Engineer: The target is single-stranded DNA-binding protein from Cryobacterium: MTLHTQQSLSGFIASDPQQSVTENGETRFYVRVGQPHFRREDSGSFTVLEPSFHDLVAYRATADRALTRFAKGDSFVAEGYVRNFQFERDGEVVNREEFVAKKIGHDLARTNYDVDRTRRAVAGTERDALAAQKAVLLEAEHARAGSAVLGM

The starting nanobody, numbered sequentially rather than by an antibody scheme, is: AVQLQASGGGFVQPGGSLRLSCAASGFTISTYDFGWFRQAPGKEREFVSYITAFLGTTYYADSVKGRFTISRDNSKNTVYLQMNSLRAEDTATYYCAKAKNNPYPGFVEDYSYWGQGTQVTVSS

In silico complex, binder last:
């Protein structure tokens, strides 16, 4: 069994997030992202090079969540793939690439945030609440039964 | 009160030198990274240099490497920028800034507090 990995991209959000809808009615998230670049010098110092800028997109549930959770300036890490496509502009073929984020998160080392560990309200959460209520009721029945024996 | 006071700017001829100081008050600089930026009229704020808190690792814009040296003196609670071989294009207002944790040195949004600027003018 081999460890599986996926492509990753990290950097910073360089534009305000933009929302659109695909032809299939799916939510689309779009931002410009920046990647910083450094050159290590023989002295042990670094030269900061110009950042490069790229397109990042996400779709469906990832897009829905990203639209409300990312802003210009945020640091991020994404897992996904590069997509290449062509289109015509002013009579010329233009080649474009974009990173399609299957997963995107804030860069932990560069972001101050809290994680909400509250259990989500799904069918299991409702079931857990009913189980807890049942346990309380059963415990009360046991207590009453114990009192009834003493009442002889 | 938290303050960063930049000073040491002035007028200098091309080829000259200046030393900028960024004195901190209201907090101790020893655990924070710092950067220097500059802004010429009509231009965007531009990264100049950056120094880390513990290892003292230094970063420079390509346009200033070899001419400028950033340093820190924690005992004086001050960050410095030694500027040598100054050129007309170095003319700008220079700002020092306290970084957030683990920043990208050249990205202005990774700095949590900015000092007031000091003017550097290089002309013959």
């Amino acid at each position: 069994m081999t460890l599986h990995t996926q492509q990753s991209l990290s950097g910073f959000i360089a534009s305000d997030p933009q929302q659109s809808v695909t032809e299939n009615g799916e939510t689309r998230f779009y931002v410009r992202v920046g990647q910083p670049h450094f050159r290590r010098e023989d002295s042990g110092s670094f030269t900061v090079l110009e950042p490069s800028f790229h397109d990042l997109v996400a779709y469906r549930a990832t897009a829905d969540r990203a639209l409300t959770r990312f802003a210009k300036g945020d640091s991020f890490v994404a897992e996904g793939y590069v997509r290449n496509f062509q289109f015509e502009r002013d009579g010329e073929v233009v080649n474009r690439e974009e990173f399609v984020a299957k997963k995107i998160g804030h860069d932990l080392a560069r972001t101050n945030y809290d994680v909400d560990r509250t259990r989500r309200a799904v069918a299991g959460t409702e079931r857990d609440a009913l189980a807890a209520q049942k346990a309380v009721l059963l415990e009360a029945e046991h207590a009453r039964a114990g009192s009834a024996v003493l009442g002889m | 009160a938290v303050q960063l006071q930049a000073s040491g700017g002035g007028f200098v001829q091309p080829g000259g030198s200046l030393r900028l100081s960024c004195a901190a008050s209201g907090f101790t600089i020893s655990t924070y990274d710092f950067g220097w930026f500059r802004q010429a009229p009509g231009k965007e704020r531009e990264f100049v240099s950056y120094i880390t808190a513990f290892l003292g690792t230094t970063y420079y814009a390509d346009s200033v490497k070899g001419r400028f040296t950033i340093s820190r003196d924690n005992s004086k609670n001050t960050v410095y920028l030694q500027m040598n071989s100054l050129r007309a294009e170095d003319t700008a207002t220079y700002y020092c800034a306290k970084a957030k944790n683990n920043p990208y040195p050249g990205f202005v949004e990774d700095y949590s507090y900015w000092g007031q600027g000091t003017q550097v003018t290089v002309s013959s």

Analyst: All structures and outcomes here are computed predictions, not measurements, and real binding may differ.

Engineer: What does Asn102→Tyr do in the binder's CDR3?

Analyst: The starting design has no reliable placement on the target, so Asn102 has no assignable partners. The substitution is predicted to be tolerated, without benefit, and is not kept. The tyrosine lies against target Ala109 and Arg110.

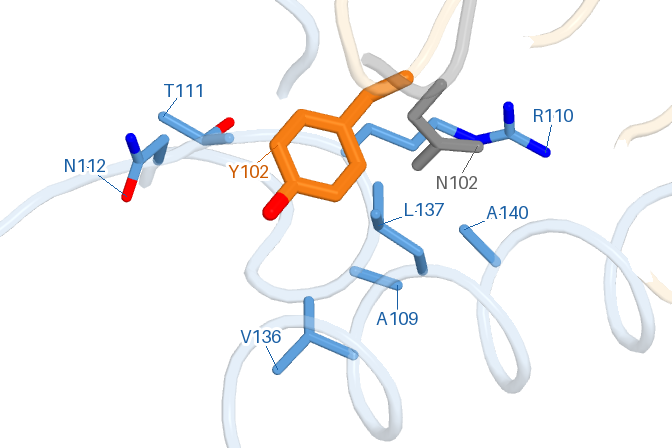
Asn102→Tyr with the old binder overlaid on the new pose, showing the old side chain in gray, the new in orange, and target residues including Ala109 and Arg110 in blue. These views use one predicted model apiece and draw its polar contacts as dashes; a bond that most other predictions lack is treated as absent in the text.

Engineer: And Tyr59→Glu/Glu109→Gln, in CDR2 and CDR3?

Analyst: The original contacts are again unknown. The pair is disfavored by the calculation and dropped. Its placement is also uncertain, so contacts offer no explanation.

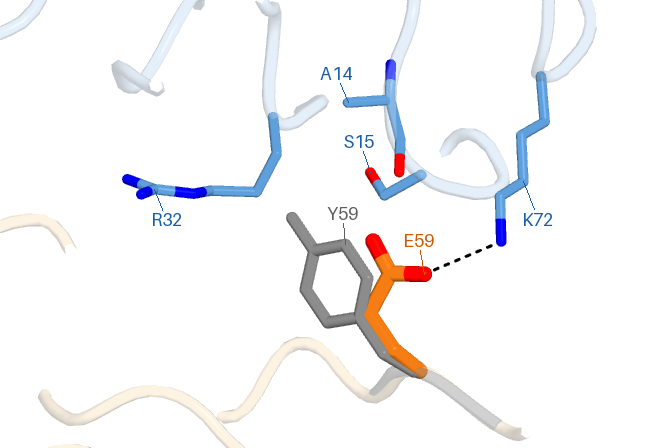
Tyr59→Glu, with the old binder overlaid on the new pose, beside target Ala14, Ser15, Arg32 and Lys72.

Engineer: How about Phe107→Leu in CDR3?

Analyst: Phe107 has no dependable position on the target. Leucine outperforms it in silico, and this variant becomes the parent sequence. Leu107 rests on target Phe12, where an aliphatic side chain may fit more easily than a rigid ring.

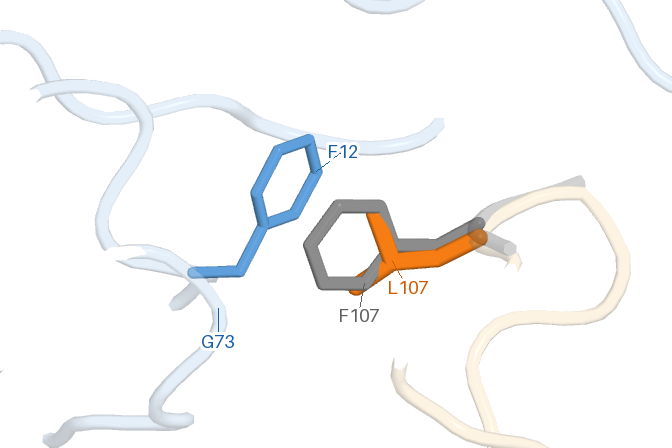
Phe107→Leu with target Phe12 and Gly73.

Engineer: What follows from Thr57→Ser/Asp110→Ser?

Analyst: Thr57 in CDR2 contacts target Phe46, while Asp110 in CDR3 grazes target Gly73. The pair is predicted to be advantageous and is carried forward. Ser57 has no lasting partner, and Ser110 still only grazes Gly73. Elsewhere, binder Leu107 and Glu109 settle against target Gly73 and Lys72, respectively. CDR3 may sit better, but neither substitution can be credited alone.

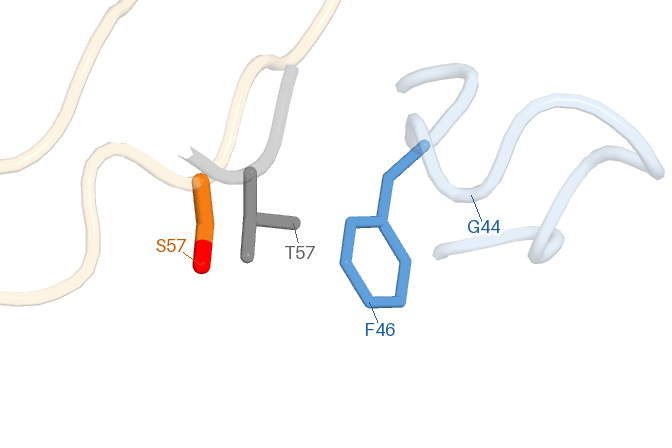
Thr57→Ser with target Gly44 and Phe46.

Engineer: This round is Phe54→Arg, in CDR2.

Analyst: Phe54 makes no consistent contact with the target. Arginine is favored by the calculation and joins the parent sequence. It finds no stable partner either, and binder Leu107 loses its contact with target Gly73, so the interface does not explain the gain.

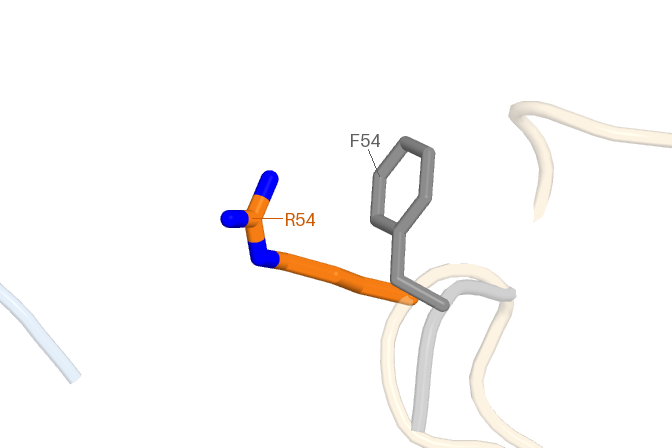
Phe54→Arg, with no target residue near enough to draw.

Engineer: What happens with Asn102→Gly?

Analyst: Asn102 now hydrogen-bonds to the backbone of target Gly73. Glycine comes out about level in silico, so asparagine stays. The glycine backbone bonds to target Ser75 and the backbone of target Arg110, perhaps compensating for the lost interaction.

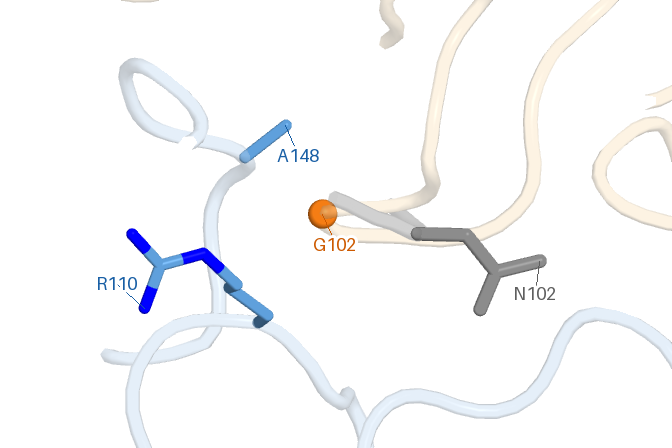
Asn102→Gly, with the old binder overlaid on the new pose, beside target Arg110 and Ala148.

Engineer: And Tyr59→Leu?

Analyst: Tyr59 nestles among target Phe38, Phe46 and Val48. Leucine is predicted to be severely damaging and is discarded. The binder can no longer be placed reliably, suggesting that this hydrophobic patch needs a broad ring that a shorter, branched side chain cannot replace.

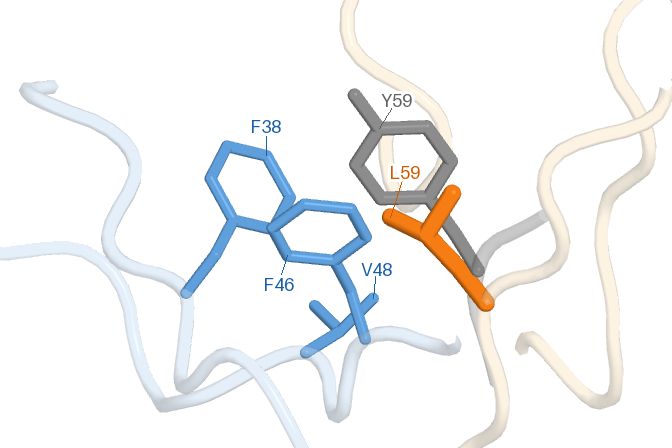
Tyr59→Leu with target Phe38, Phe46 and Val48.

Engineer: How does Thr58→Asp/Tyr104→Gln fare?

Analyst: Thr58 in CDR2 shares a backbone hydrogen bond with target Phe46, and Tyr104 in CDR3 covers target Phe12, Pro36, Val48 and Pro51. The pair underperforms badly in silico, leaving the parent sequence unchanged. No trustworthy arrangement emerges. Polar glutamine may suit that nonpolar surface poorly, and aspartate may disturb the strand pairing, but their effects cannot be separated.

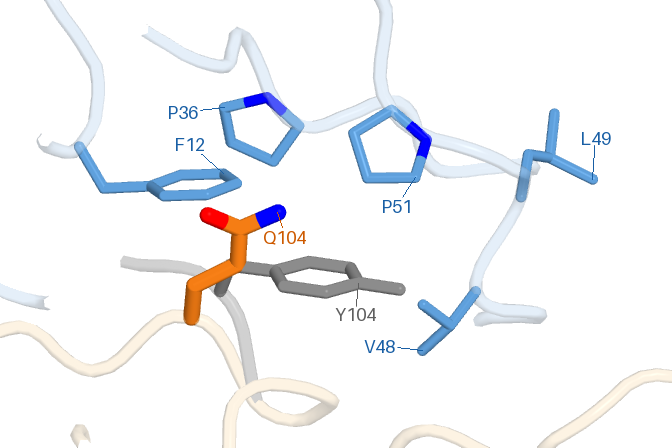
Tyr104→Gln, with the variant overlaid on the earlier pose, beside target Phe12, Pro36, Val48 and Pro51.

Engineer: What about Tyr104→Leu alone?

Analyst: It replaces the same ring, spanning target Phe12, Pro36, Val48 and Pro51. It is strongly disfavored by the calculation, and tyrosine remains. Leucine keeps Phe12 and Pro36 and reaches target Arg110, while binder Asn102 picks up target Ala109. However, leucine misses Val48 and Pro51, so hydrophobicity without tyrosine's reach seems insufficient.

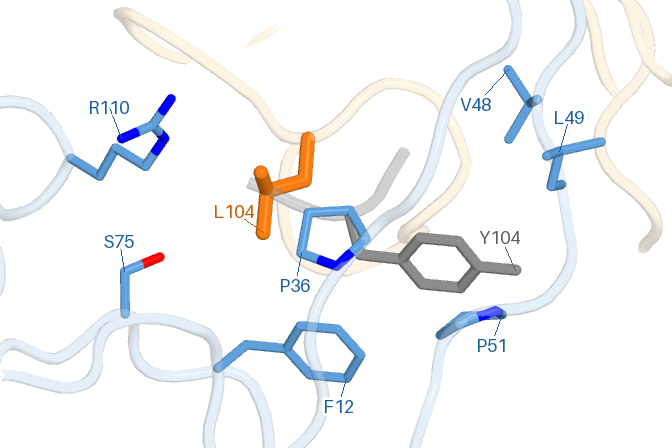
Tyr104→Leu with target residues including Phe12, Pro36, Val48, Pro51 and Arg110.

Engineer: Next is Tyr32→Phe/Asn101→Gly.

Analyst: Tyr32 in CDR1 has no persistent partner, and Asn101 in CDR3 leans on target Arg110. This variant outperforms the parent sequence in silico and replaces it. Phe32 remains unengaged, while Gly101 only brushes target Arg110 and Asn112. Glycine might let the loop adopt a better shape, though this round isolates neither substitution.

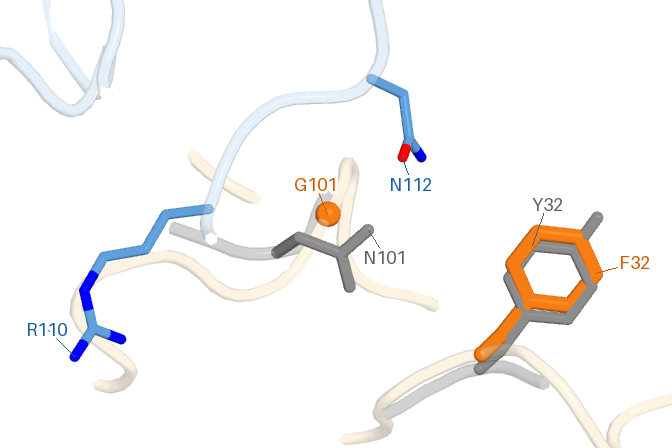
Tyr32→Phe/Asn101→Gly with target Arg110 and Asn112.

Engineer: What does Leu107→Met do?

Analyst: In the current parent sequence, Leu107 meets target Phe12 and Gly73. Methionine is predicted to be advantageous and is retained. It contacts target Phe12, Ala14 and Lys72, probably because its longer, flexible chain follows the surface further. Binder Lys65 also gains target Glu41, while binder Pro105 eases off target Phe38.

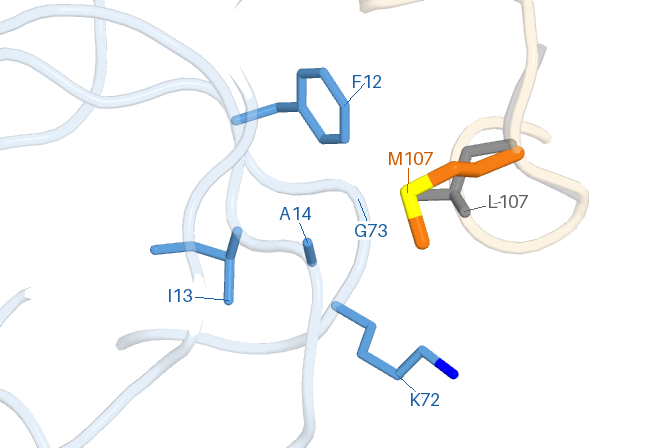
Leu107→Met with target Phe12, Ile13, Ala14, Lys72 and Gly73.

Engineer: And Glu109→Lys?

Analyst: Glu109 lies against target Lys72 and forms a salt bridge with it. The charge reversal is heavily disfavored by the calculation and is not adopted. Lys109 hardly reaches target Lys72 or Gly73, and the binder shifts, plausibly through repulsion between the lysines. Binder Tyr104 and Pro105 gain contacts, but binder Asn102 loses hydrogen bonds to target Arg110.

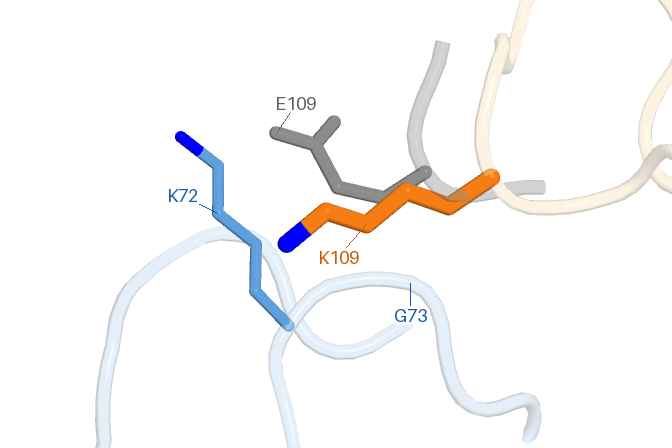
Glu109→Lys with target Lys72 and Gly73.

Engineer: How about Lys100→Ser/Pro103→Leu in CDR3?

Analyst: Both original residues skim target Arg110, and Pro103 also skims target Gly73 and Ser75. The pair underperforms in silico and is set aside. Ser100 has no regular partner, while Leu103 meets target Gly11, Pro36 and Arg110 and bonds through its backbone to Ser75. Binder Asn102 trades its backbone bonds with Arg110 for a bond to Gly73, and binder Lys65 leaves target Glu41. Those losses may outweigh the added packing.

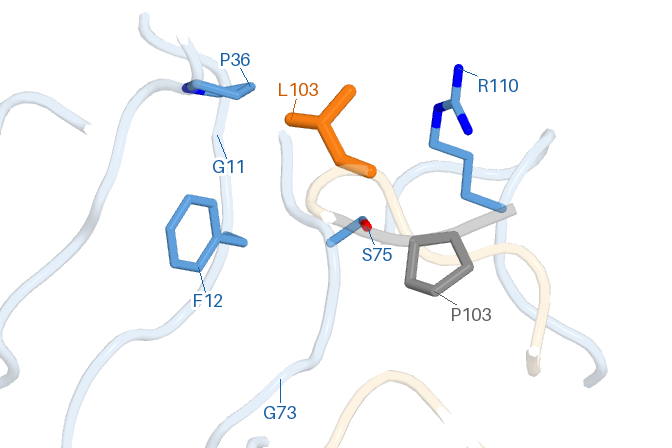
Pro103→Leu with target residues including Gly11, Pro36, Ser75 and Arg110.

Engineer: What comes of Pro103→Trp/Pro105→Ile?

Analyst: Pro103 has those same light contacts, and Pro105 just reaches target Phe38 and Val48. Replacing them together is predicted to be damaging, so both stay. Trp103 spreads over target Ser10, Gly11, Pro36 and Arg110, with a backbone bond to Ser75, and Ile105 sits against Phe38 and Val48. Yet binder Asn102 and Lys65 suffer the same losses as in the previous round. Proline's rigidity may matter more here than extra contact.

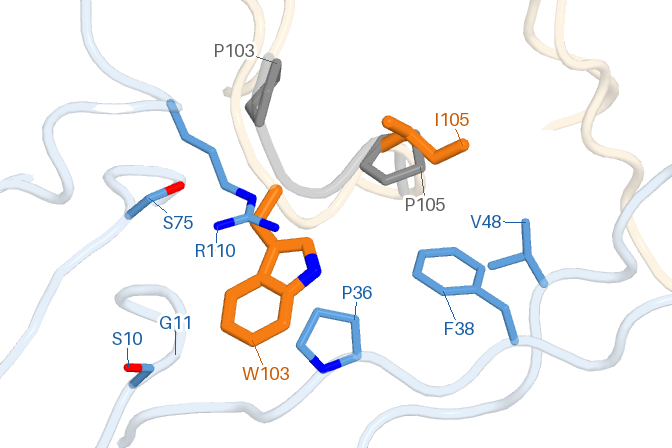
Pro103→Trp/Pro105→Ile with target residues including Gly11, Pro36, Phe38, Val48 and Arg110.

Engineer: And Tyr59→Phe?

Analyst: Tyr59 still occupies the patch of target Phe38, Phe46 and Val48. Phenylalanine is predicted to be tolerated but no better, so the parent sequence stands. It keeps those partners, while binder Pro105 gains Phe38 and binder Lys65 loses target Glu41. Given the leucine result, the ring appears to matter more than the hydroxyl.

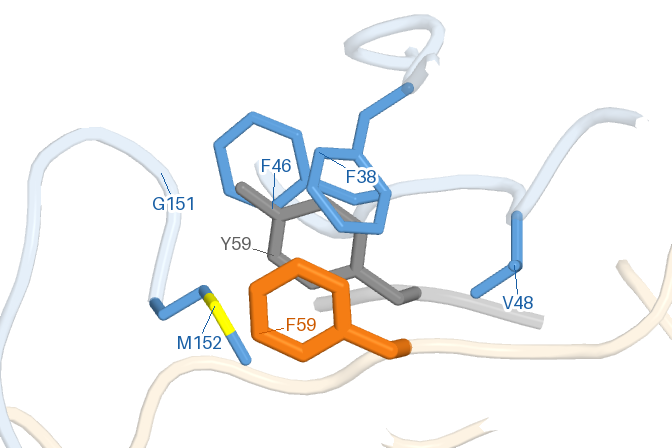
Tyr59→Phe with target residues including Phe38, Phe46 and Val48.

Engineer: Which design ranks highest overall?

Analyst: The one carrying Tyr32→Phe/Phe54→Arg/Thr57→Ser/Asn101→Gly/Phe107→Met/Asp110→Ser. It far outperforms the start in silico and has a confidently predicted interface. Its sequence is: AVQLQASGGGFVQPGGSLRLSCAASGFTISTFDFGWFRQAPGKEREFVSYITARLGSTYYADSVKGRFTISRDNSKNTVYLQMNSLRAEDTATYYCAKAKGNPYPGMVESYSYWGQGTQVTVSS

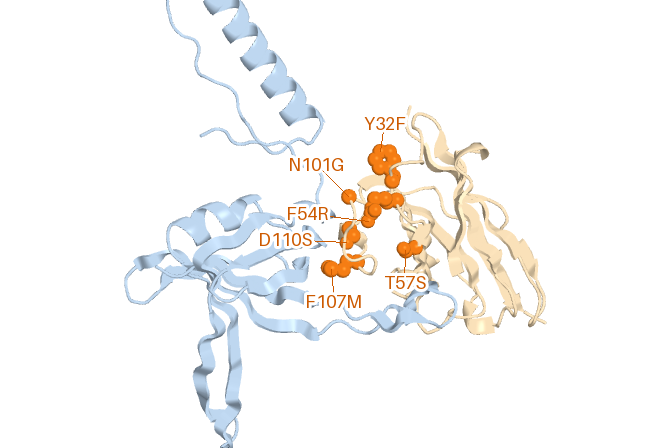
The final complex, with the target pale blue, the binder pale orange and side chains that differ from the start as orange spheres.

Engineer: What does this target want from a binder?

Analyst: The predictions favor an aromatic ring at binder position 59 against target Phe38, Phe46 and Val48, and tyrosine at 104 across target Phe12, Pro36, Val48 and Pro51. They prefer a flexible hydrophobic residue at 107 beside target Phe12, methionine being the best tried, and glutamate at 109 opposite target Lys72.

Backbone hydrogen bonds support this modelled interface: binder Thr58 and Tyr60 pair with the target strand holding Phe46 and Val48, and binder Asn102 pairs with target Arg110. In the framework, binder Phe47 meets target Val48, Asp62 forms a salt bridge with target Arg39, and Lys65 rests on target Glu41 and Thr47, though no substitution tests these positions.

The predictions argue against leucine at binder positions 59 or 104, lysine at 109, and combinations that replace the CDR3 prolines with bulkier residues, even when these add contacts.